# Minibinder variants against a Pirellulaceae carboxypeptidase regulatory-like domain

The target was a carboxypeptidase regulatory-like domain-containing protein from Pirellulaceae.

Target sequence: MMTRKLVACSTAVSFLLLFNAGCGSGRSDLVEVTGNVTLDGQPVNKGKISFEATDGRGGVEGDSIVNGQYTMMTTPGSKSVKINSPEVVGQRKTYGTADSPSEDVTKESIPKNYNRNTELKIEVNSSSLKHDFDLKSK

Starting minibinder sequence: SAEYIRELIASIDFFITYKRKIEKRLAEIAASPDANSAEGQAEMARLRKYYRRLSNSLFFVIKDLQQQ

Structure prediction before any mutation:
């Protein structure tokens, strides 16, 4: 007499299960990380941030920095962090004449030790989902 | 570097795969009795939020790959 199971209760439990197959230890590895980014105490108003896994259990995640804040979906683990914020530092004329179109001259405002030669490292886990970066232009 | 490019490509595959898992789960909830329950609506909203975040991350990684 095993063929007549109460499917309604099983369906409700199945609905409430997350992507992972197990209880607690087998759940989805995706988490949402947020934080603030400053350079010399000033919000980085426009930029990009990326997390690169350093523990062999993930890849590259990233998103935009807007008004000194970022949010991204990432996996738990050890991450190397890169932060970039090119800024307009001038204008120039495309053809060198007064009536030619202007184009922005941009320069990376974030020191290379926070991007291509990054020294930033973090650990992402269920108890560390807020990560702020207080950078120095030095 | 070739290793970074491989990581970007692997991340693209991971994000696409995970987005398909979310799509499947949303469809399962929508087809179930829980589609109209408070719990089901909250879970669908959470999944749609994650889907949007993953789409942003996928766009970021694709743009980064294009610049390599």
């Amino acid at each position: 007499m095993m063929t007549r199971k109460l499917v309604a209760c099983s369906t409700a439990v199945s609905f409430l299960l997350l992507f992972n197959a197990g209880c607690g230890s087998g759940r989805s590895d995706l988490v949402e990380v947020t934080g603030n980014v400053t350079l010399d105490g000033q919000p980085v108003n426009k930029g990009k941030i990326s997390f690169e896994a350093t523990d062999g259990r993930g890849g590259v995640e990233g998103d935009s920095i807007v008004n000194g804040q970022y949010t991204m979906m990432t996996t738990p683990g050890s991450k190397s962090v890169k932060i970039n914020s090119p800024e307009v530092v001038g204008q120039r004329k495309t053809y060198g004449t007064a009536d030619s179109p202007s184009e922005d001259v941009t320069k990376e405002s974030i020191p290379k030790n926070y991007n291509r030669n990054t020294e930033l490292k973090i650990e992402v886990n269920s108890s560390s989902l807020k990560h702020d970066f207080d950078l120095k232009s030095k | 570097s070739a290793e970074y490019i491989r990581e970007l490509i692997a991340s693209i595959d991971f994000f696409i795969t995970y987005k398909r898992k979310i799509e499947k789960r949303l469809a399962e909830i929508a087809a179930s009795p829980d589609a109209n329950s408070a719990e089901g609506q909250a879970e669908m909203a959470r999944l749609r939020k994650y889907y949007r975040r993953l789409s942003n991350s996928l766009f970021f990684v694709i743009k980064d790959l294009q610049q390599q």

All structures and binding effects described here were computed, and none was measured.

## The contacts with target K48 and L30

Trial 1 made the mutation D64E in binder helix 2, where D64 had no stable contact with the target. Under D64E, predicted binding was better. E64 formed a salt bridge with K48, on a target strand. Glutamate has the same charge as aspartate and one more methylene, so the extra reach was the likely benefit. D64E was carried forward.

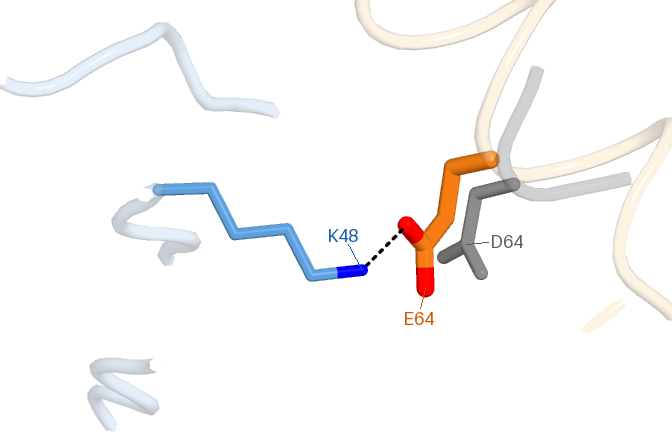
D64E beside target K48, with the old side chain in gray, the new one in orange and the target residue in blue. Here and below, any dashes link polar atoms that lie close in one sampled model; the text follows the consensus of the predictions, so the two can differ.

Trial 2 combined E43D and L54D in helix 2. E43 had rested against target F15, and L54 against target L30 and M73. According to the prediction, this variant bound far worse than the best design so far. It could not be placed reliably on the target, so its contacts were unknown. Burying a charge between two nonpolar side chains is costly, which made L54D a plausible cause, but neither mutation was tried alone. Both were dropped.

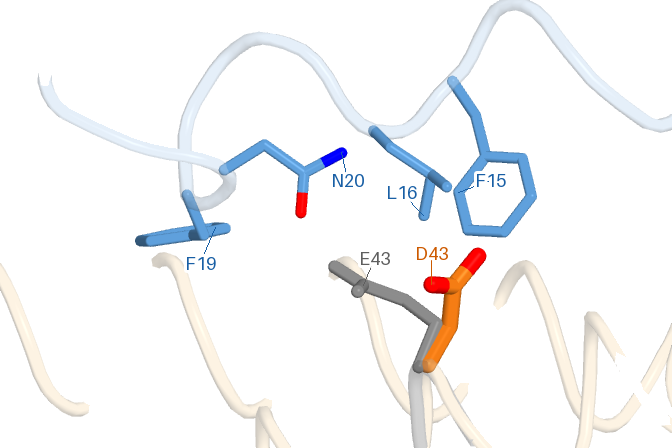
E43D near target F15, L16, F19 and N20, with the variant laid onto the earlier design's pose.

Trial 3 paired F14Y in helix 1 with E64Q. F14 had lain against target loop residues L30 and T75, while E64 had held the salt bridge to target K48. The predicted verdict on the pair was a loss. Y14 kept both contacts, added target R27 and hydrogen-bonded to the backbone of target S28. Q64 held target K48 by a hydrogen bond, and binder R25 reached target L18. The added contacts did not explain the loss, which could have come from the more polar ring, the missing charge or both. Neither mutation was kept.

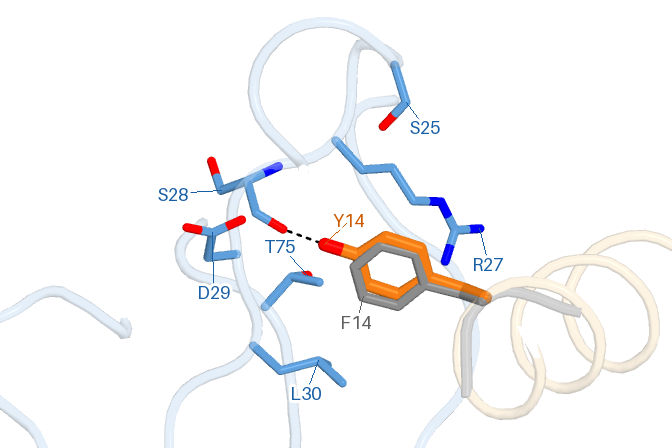
F14Y among target R27, S28, L30 and T75.

Trial 4 tried E64M alone, again replacing the partner of target K48. Under E64M, computed binding was essentially unaffected. M64 only grazed target S50, V60, E61 and G62, while contacts appeared elsewhere: binder R46 with target F15, binder S57 with target M73, and binder F60 with target S64. The salt bridge therefore seemed replaceable, perhaps because another long side chain and small adjustments nearby made up for it. E64 stayed.

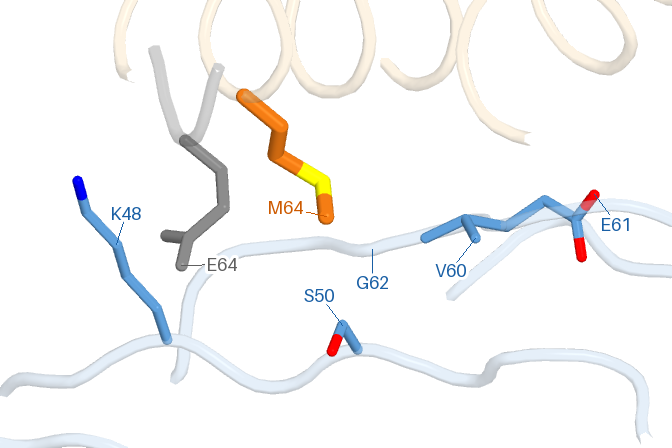
E64M with target K48, S50, V60, E61 and G62.

## Around target E52 and F19

Trial 5 introduced E7K in helix 1 and Y50L in helix 2. E7 had touched target E52 and G59, bringing two negative charges close together, and Y50 had made no consistent contact. The variant was predicted to bind far better than the best design so far. K7 formed a salt bridge with target E52, lay along target G59 and V60, and hydrogen-bonded to the backbone of target A53. Its own backbone also bonded to that of target V60, and L50 settled against target M73. Turning repulsion into attraction was a likely source of the gain, although the leucine's share could not be separated. Both mutations were carried forward.

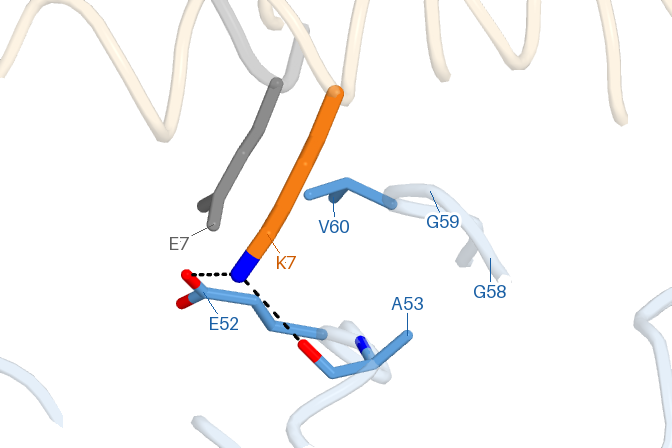
E7K with target E52, A53, G59 and V60.

Trial 6 made Y18A, removing a helix 1 ring that had leaned on target F19 and L30. The computed verdict was neutral. A18 retained only a glancing contact with target L30, suggesting that the ring's packing had added little in this design. Y18 was retained.

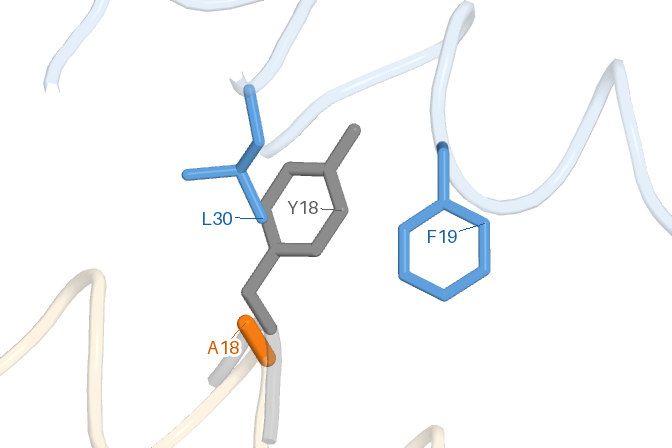
Y18A beside target F19 and L30.

## Helix 2 on the target strands

Trial 7 combined R25I in helix 1 with S57Y in helix 2. R25 had touched target F15 and F19, and S57 had sat against target M73, hydrogen-bonded to its backbone. The binder carrying this pair was predicted to underperform the best design so far. I25 made no lasting contact, and Y57 lay on target D63, M72 and M73 without the hydrogen bond. The binder shifted on the target, and its F15 lost target M73. Tyrosine may have been too bulky for the serine's site, though the lost arginine contacts could also have mattered. The pair was dropped.

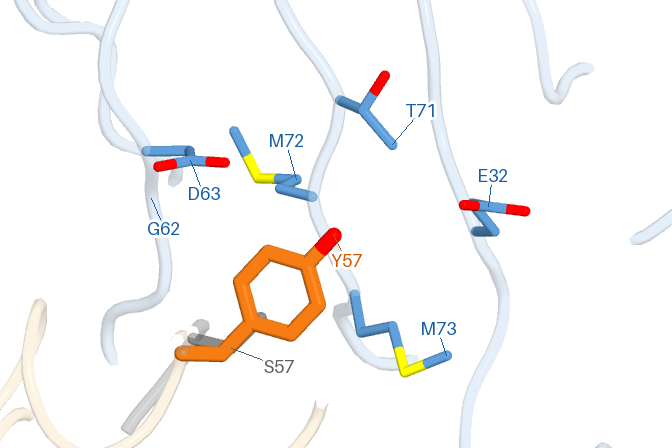
S57Y with target D63, M72, M73 and their neighbors.

Trial 8 made F60A in helix 2, where the ring had spanned target strand residues K48, S50, G62 and D63. Under F60A, modelled binding was worse. A60 only brushed target G62 and D63. Binder V61 gained a contact with target E61, while binder F15 lost target L30. A methyl group probably could not replace the broad cover that a flat ring gave these strands, and F60 stayed.

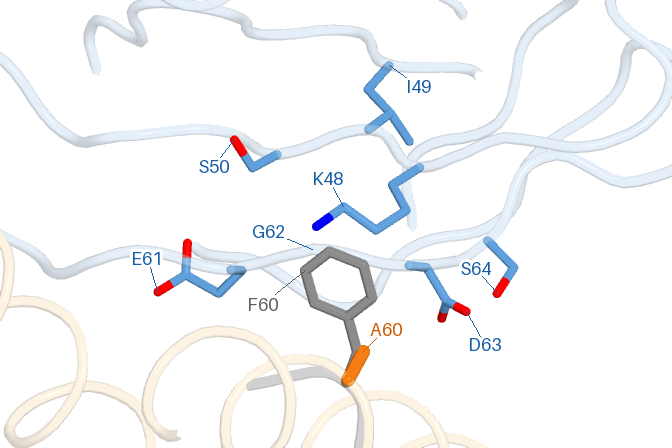
F60A over target K48, S50, G62 and D63.

## Helix 1 along target V60 and E61

Trial 9 paired S11D with F15Y in helix 1. S11 had hydrogen-bonded to target E61 and the backbone of target V60, and binder F15 had touched target L30, E61 and M73. According to the prediction, the variant bound far worse than the best design so far. D11 kept the backbone bond and gained a salt bridge with target R27, but sat close to the like-charged target E61. Y15 exchanged its packing for a hydrogen bond to the target V60 backbone.

Elsewhere, binder K49 and N56 gained polar contacts with target E32 and D63, respectively, while binder K7, F14 and L54 lost their respective packing against target G59, T75 and M73. Repulsion and lost packing plausibly outweighed the new polar bonds, but the blame could not be divided between the mutations. Neither was kept.

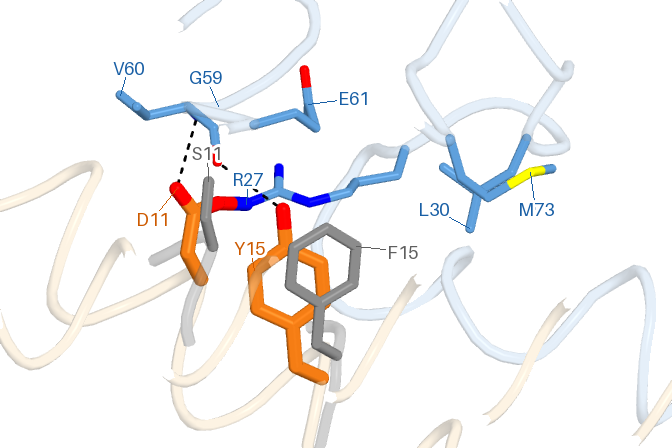
S11D and F15Y with target R27, L30, V60, E61 and M73.

Trial 10 combined L8K in helix 1 with L47V in helix 2. L8 had rested on target V60, and L47 on target F19. The pair was scored as a predicted loss. K8 still touched target V60, whereas V47 had no steady partner. Lysine may have been a poorer neighbor for a nonpolar side chain, and valine may have been too short to reach the target helix. Both leucines stayed.

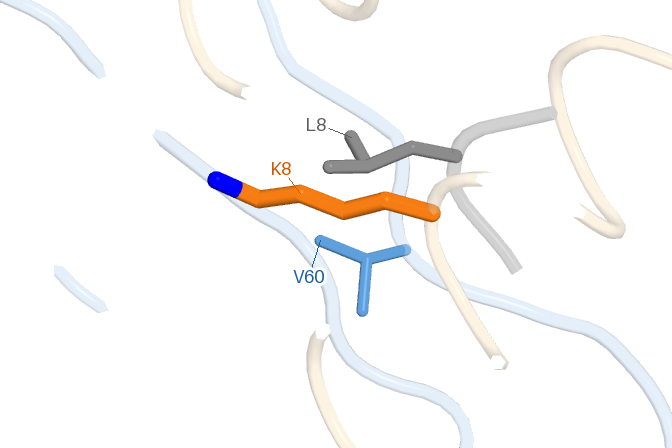
L8K beside target V60.

Trial 11 made S11N alone, replacing the serine that had touched target E61 and bonded to both it and the target V60 backbone. Under S11N, binding was expected to be worse. N11 kept both hydrogen bonds but no longer packed against target E61. Binder F14 lost target T75, and binder F15 lost target L30 and E61. The larger side chain apparently loosened its neighbors' fit, so the small size of serine seemed to matter. S11 was retained.

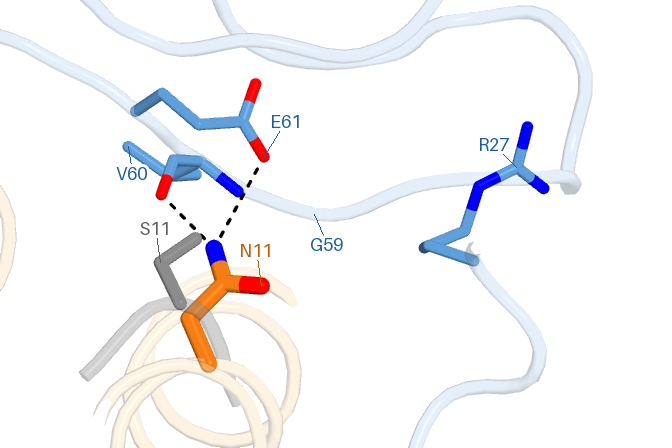
S11N with target R27, G59, V60 and E61.

## Helix 2 at target G62, M73 and F19

Trial 12 combined Y18A with S57N. Y18 had touched target F19 and L30, and S57 had bonded to the backbone of target M73. With these mutations, the binder fell short of the best design so far in predicted binding. A18 touched target F19. N57 kept the serine's bond and added others to target D63 and the target G62 backbone, while binder F15 lost target L30. Because Y18A alone had been neutral, S57N was the likelier cause. Its extra hydrogen bonds perhaps did not repay the cost of burying a larger polar group. The pair was dropped.

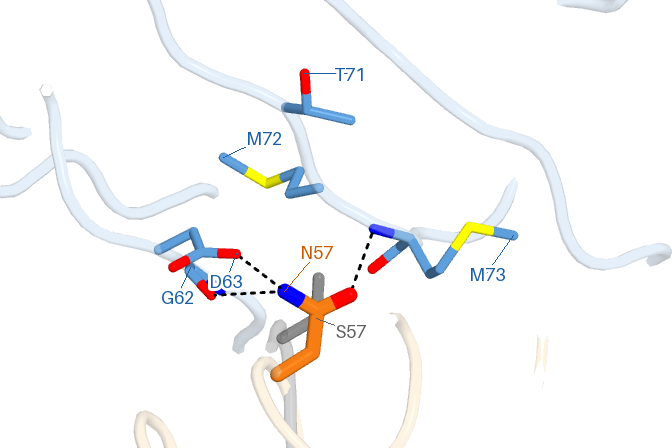
S57N with target G62, D63 and M73.

Trial 13 made L47I and V61Y in helix 2. L47 had contacted target F19, and V61 had only skimmed target V60 and E61. The prediction had this variant binding worse than the best design so far. I47 lost contact with the target. Y61 pressed against target E61 and G62 and bonded to the latter's backbone, but binder S57 lost its bond to target M73. The ring may have displaced that bond, or the branched isoleucine may have fallen short as valine had. Neither mutation was kept.

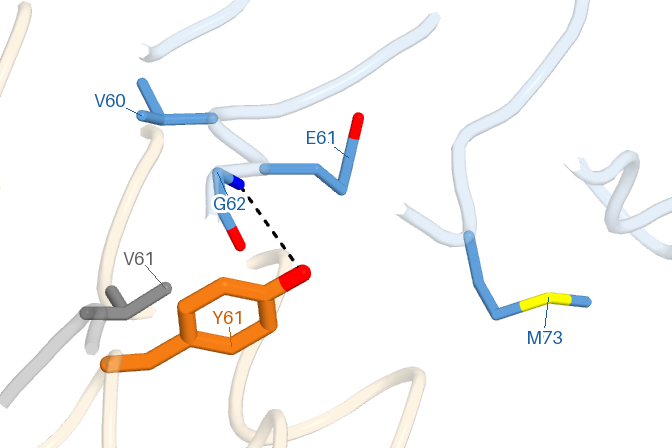
V61Y with target V60, E61, G62 and M73.

Trial 14 placed two aromatic residues in helix 2, R46F and L47W. R46 had lightly touched target F19, and L47 had rested against it. The predicted verdict was neutral. F46 lay against target A12, F15 and L16, and W47 against target F15 and F19. Target L30 gained binder L50 as a neighbor but lost binder F15. More nonpolar contact in this region apparently offered no net benefit, and the pair was not carried forward.

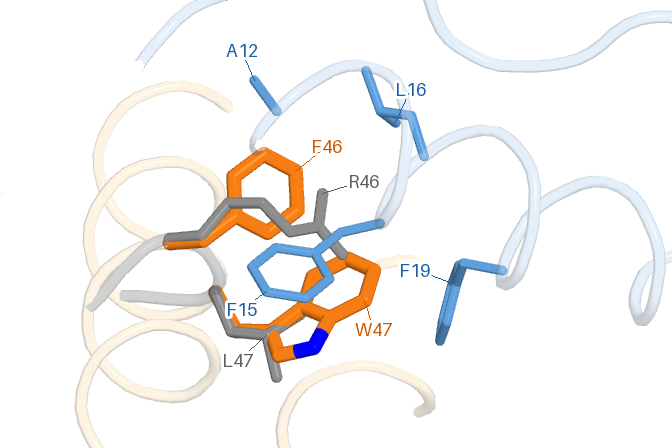
R46F and L47W with target A12, F15, L16 and F19, the old binder laid onto the new pose.

## Around target S25, L30 and M73

Trial 15 combined F14L and I22V in helix 1. F14 had touched target R27, L30 and T75, and I22 had touched target F19. Under these mutations, predicted binding was better. L14 kept only target L30, and V22 had no stable contact. The contacts did not explain the gain. Leucine might have fitted more easily beside the target loop, but neither mutation was isolated. Both were carried forward.

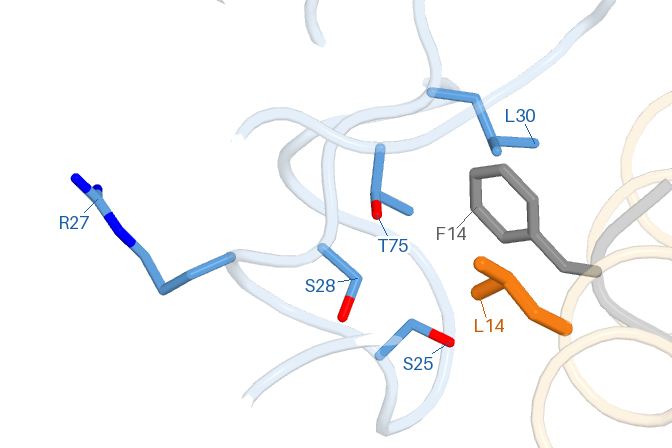
F14L among target R27, S28, L30 and T75.

Trial 16 paired Y18S with V61K. In this design, Y18 had touched target F19 and L30 and bonded to the target S28 backbone, while V61 had grazed target V60 and E61. According to the prediction, the variant bound far worse than the best design so far. S18 made only faint contact with target S28 and L30, as did K61 with target V60, E61 and G62. The binder moved, and its K7 gained a backbone bond to target V60. However, binder S11 and R53 lost their packing against target E61 and T71, respectively, and binder S57 lost its bond to target M73. The earlier tolerance of Y18A cast suspicion on the long lysine, although Y18 may have mattered more once position 14 was leucine. Both mutations were dropped.

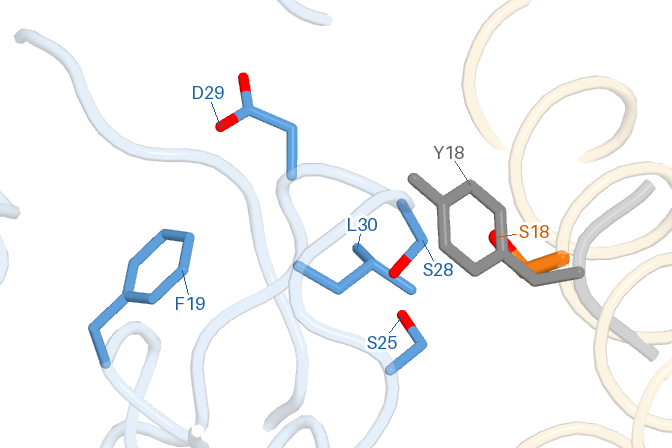
Y18S with target F19, S28 and L30.

Trial 17 combined K21L in helix 1 with S57D. K21 had just reached target F19, C23 and S25, and S57 had sat against target M73, bonded to its backbone. The computed verdict was a large loss. No dependable bound arrangement emerged, so there were no new contacts to read. Aspartate lacks serine's hydrogen-bond donor and might have been repelled by target D63, but a role for K21L could not be excluded. Neither mutation was kept.

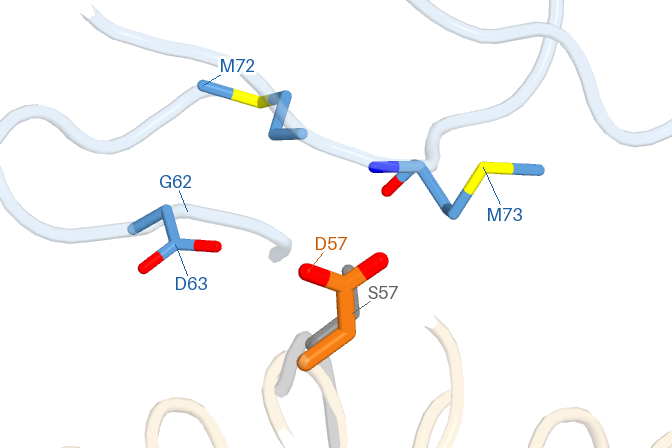
S57D near target G62, D63, M72 and M73, with the variant laid onto the earlier design's pose.

## The whole interface

The best design overall came from trial 15 and carried E7K, F14L, I22V, Y50L and D64E. It was predicted to bind far better than the starting design, and its interface was modelled with confidence.

Final sequence: SAEYIRKLIASIDLFITYKRKVEKRLAEIAASPDANSAEGQAEMARLRKLYRRLSNSLFFVIKELQQQ

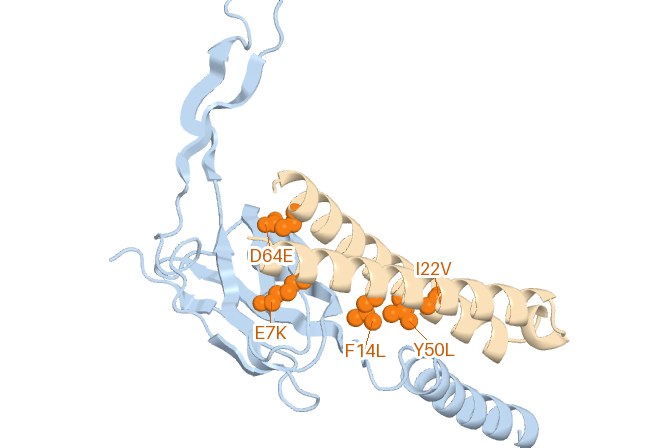
The final complex, with the target in pale blue, the binder in pale orange and the side chains that differ from the start as orange spheres.

On binder helix 1, the predictions favored lysine at position 7 opposite target E52, leucine at 8 against target V60, and a small serine at 11 bonding to target V60 and E61. Nonpolar side chains at 14 and 15 covered target L30, with leucine and phenylalanine in the best design. Of these preferences, only the one at position 11 was tested by a single mutation.

On helix 2, they favored phenylalanine at 60 across the target strands and serine at 57 against the target M73 backbone. At 64, glutamate reaching target K48 did better than aspartate, and methionine did about as well as glutamate. Binder L50 ended up against target F19. Binder Y4, on target E52 and V60, and binder R53, paired with target E32, also belonged to the interface but were never varied.

The predictions disfavored enlarging either serine or removing the ring at 60. With less certainty, because the mutations came in pairs, they also disfavored aspartate at 11, 54 or 57, lysine at 8, valine or isoleucine at 47, and large side chains at 61. Aromatic bulk at 46 and 47 brought no predicted gain. Overall, the predictions favored matched charges and a close fit along the target strands over added hydrogen bonds that disturbed neighboring contacts.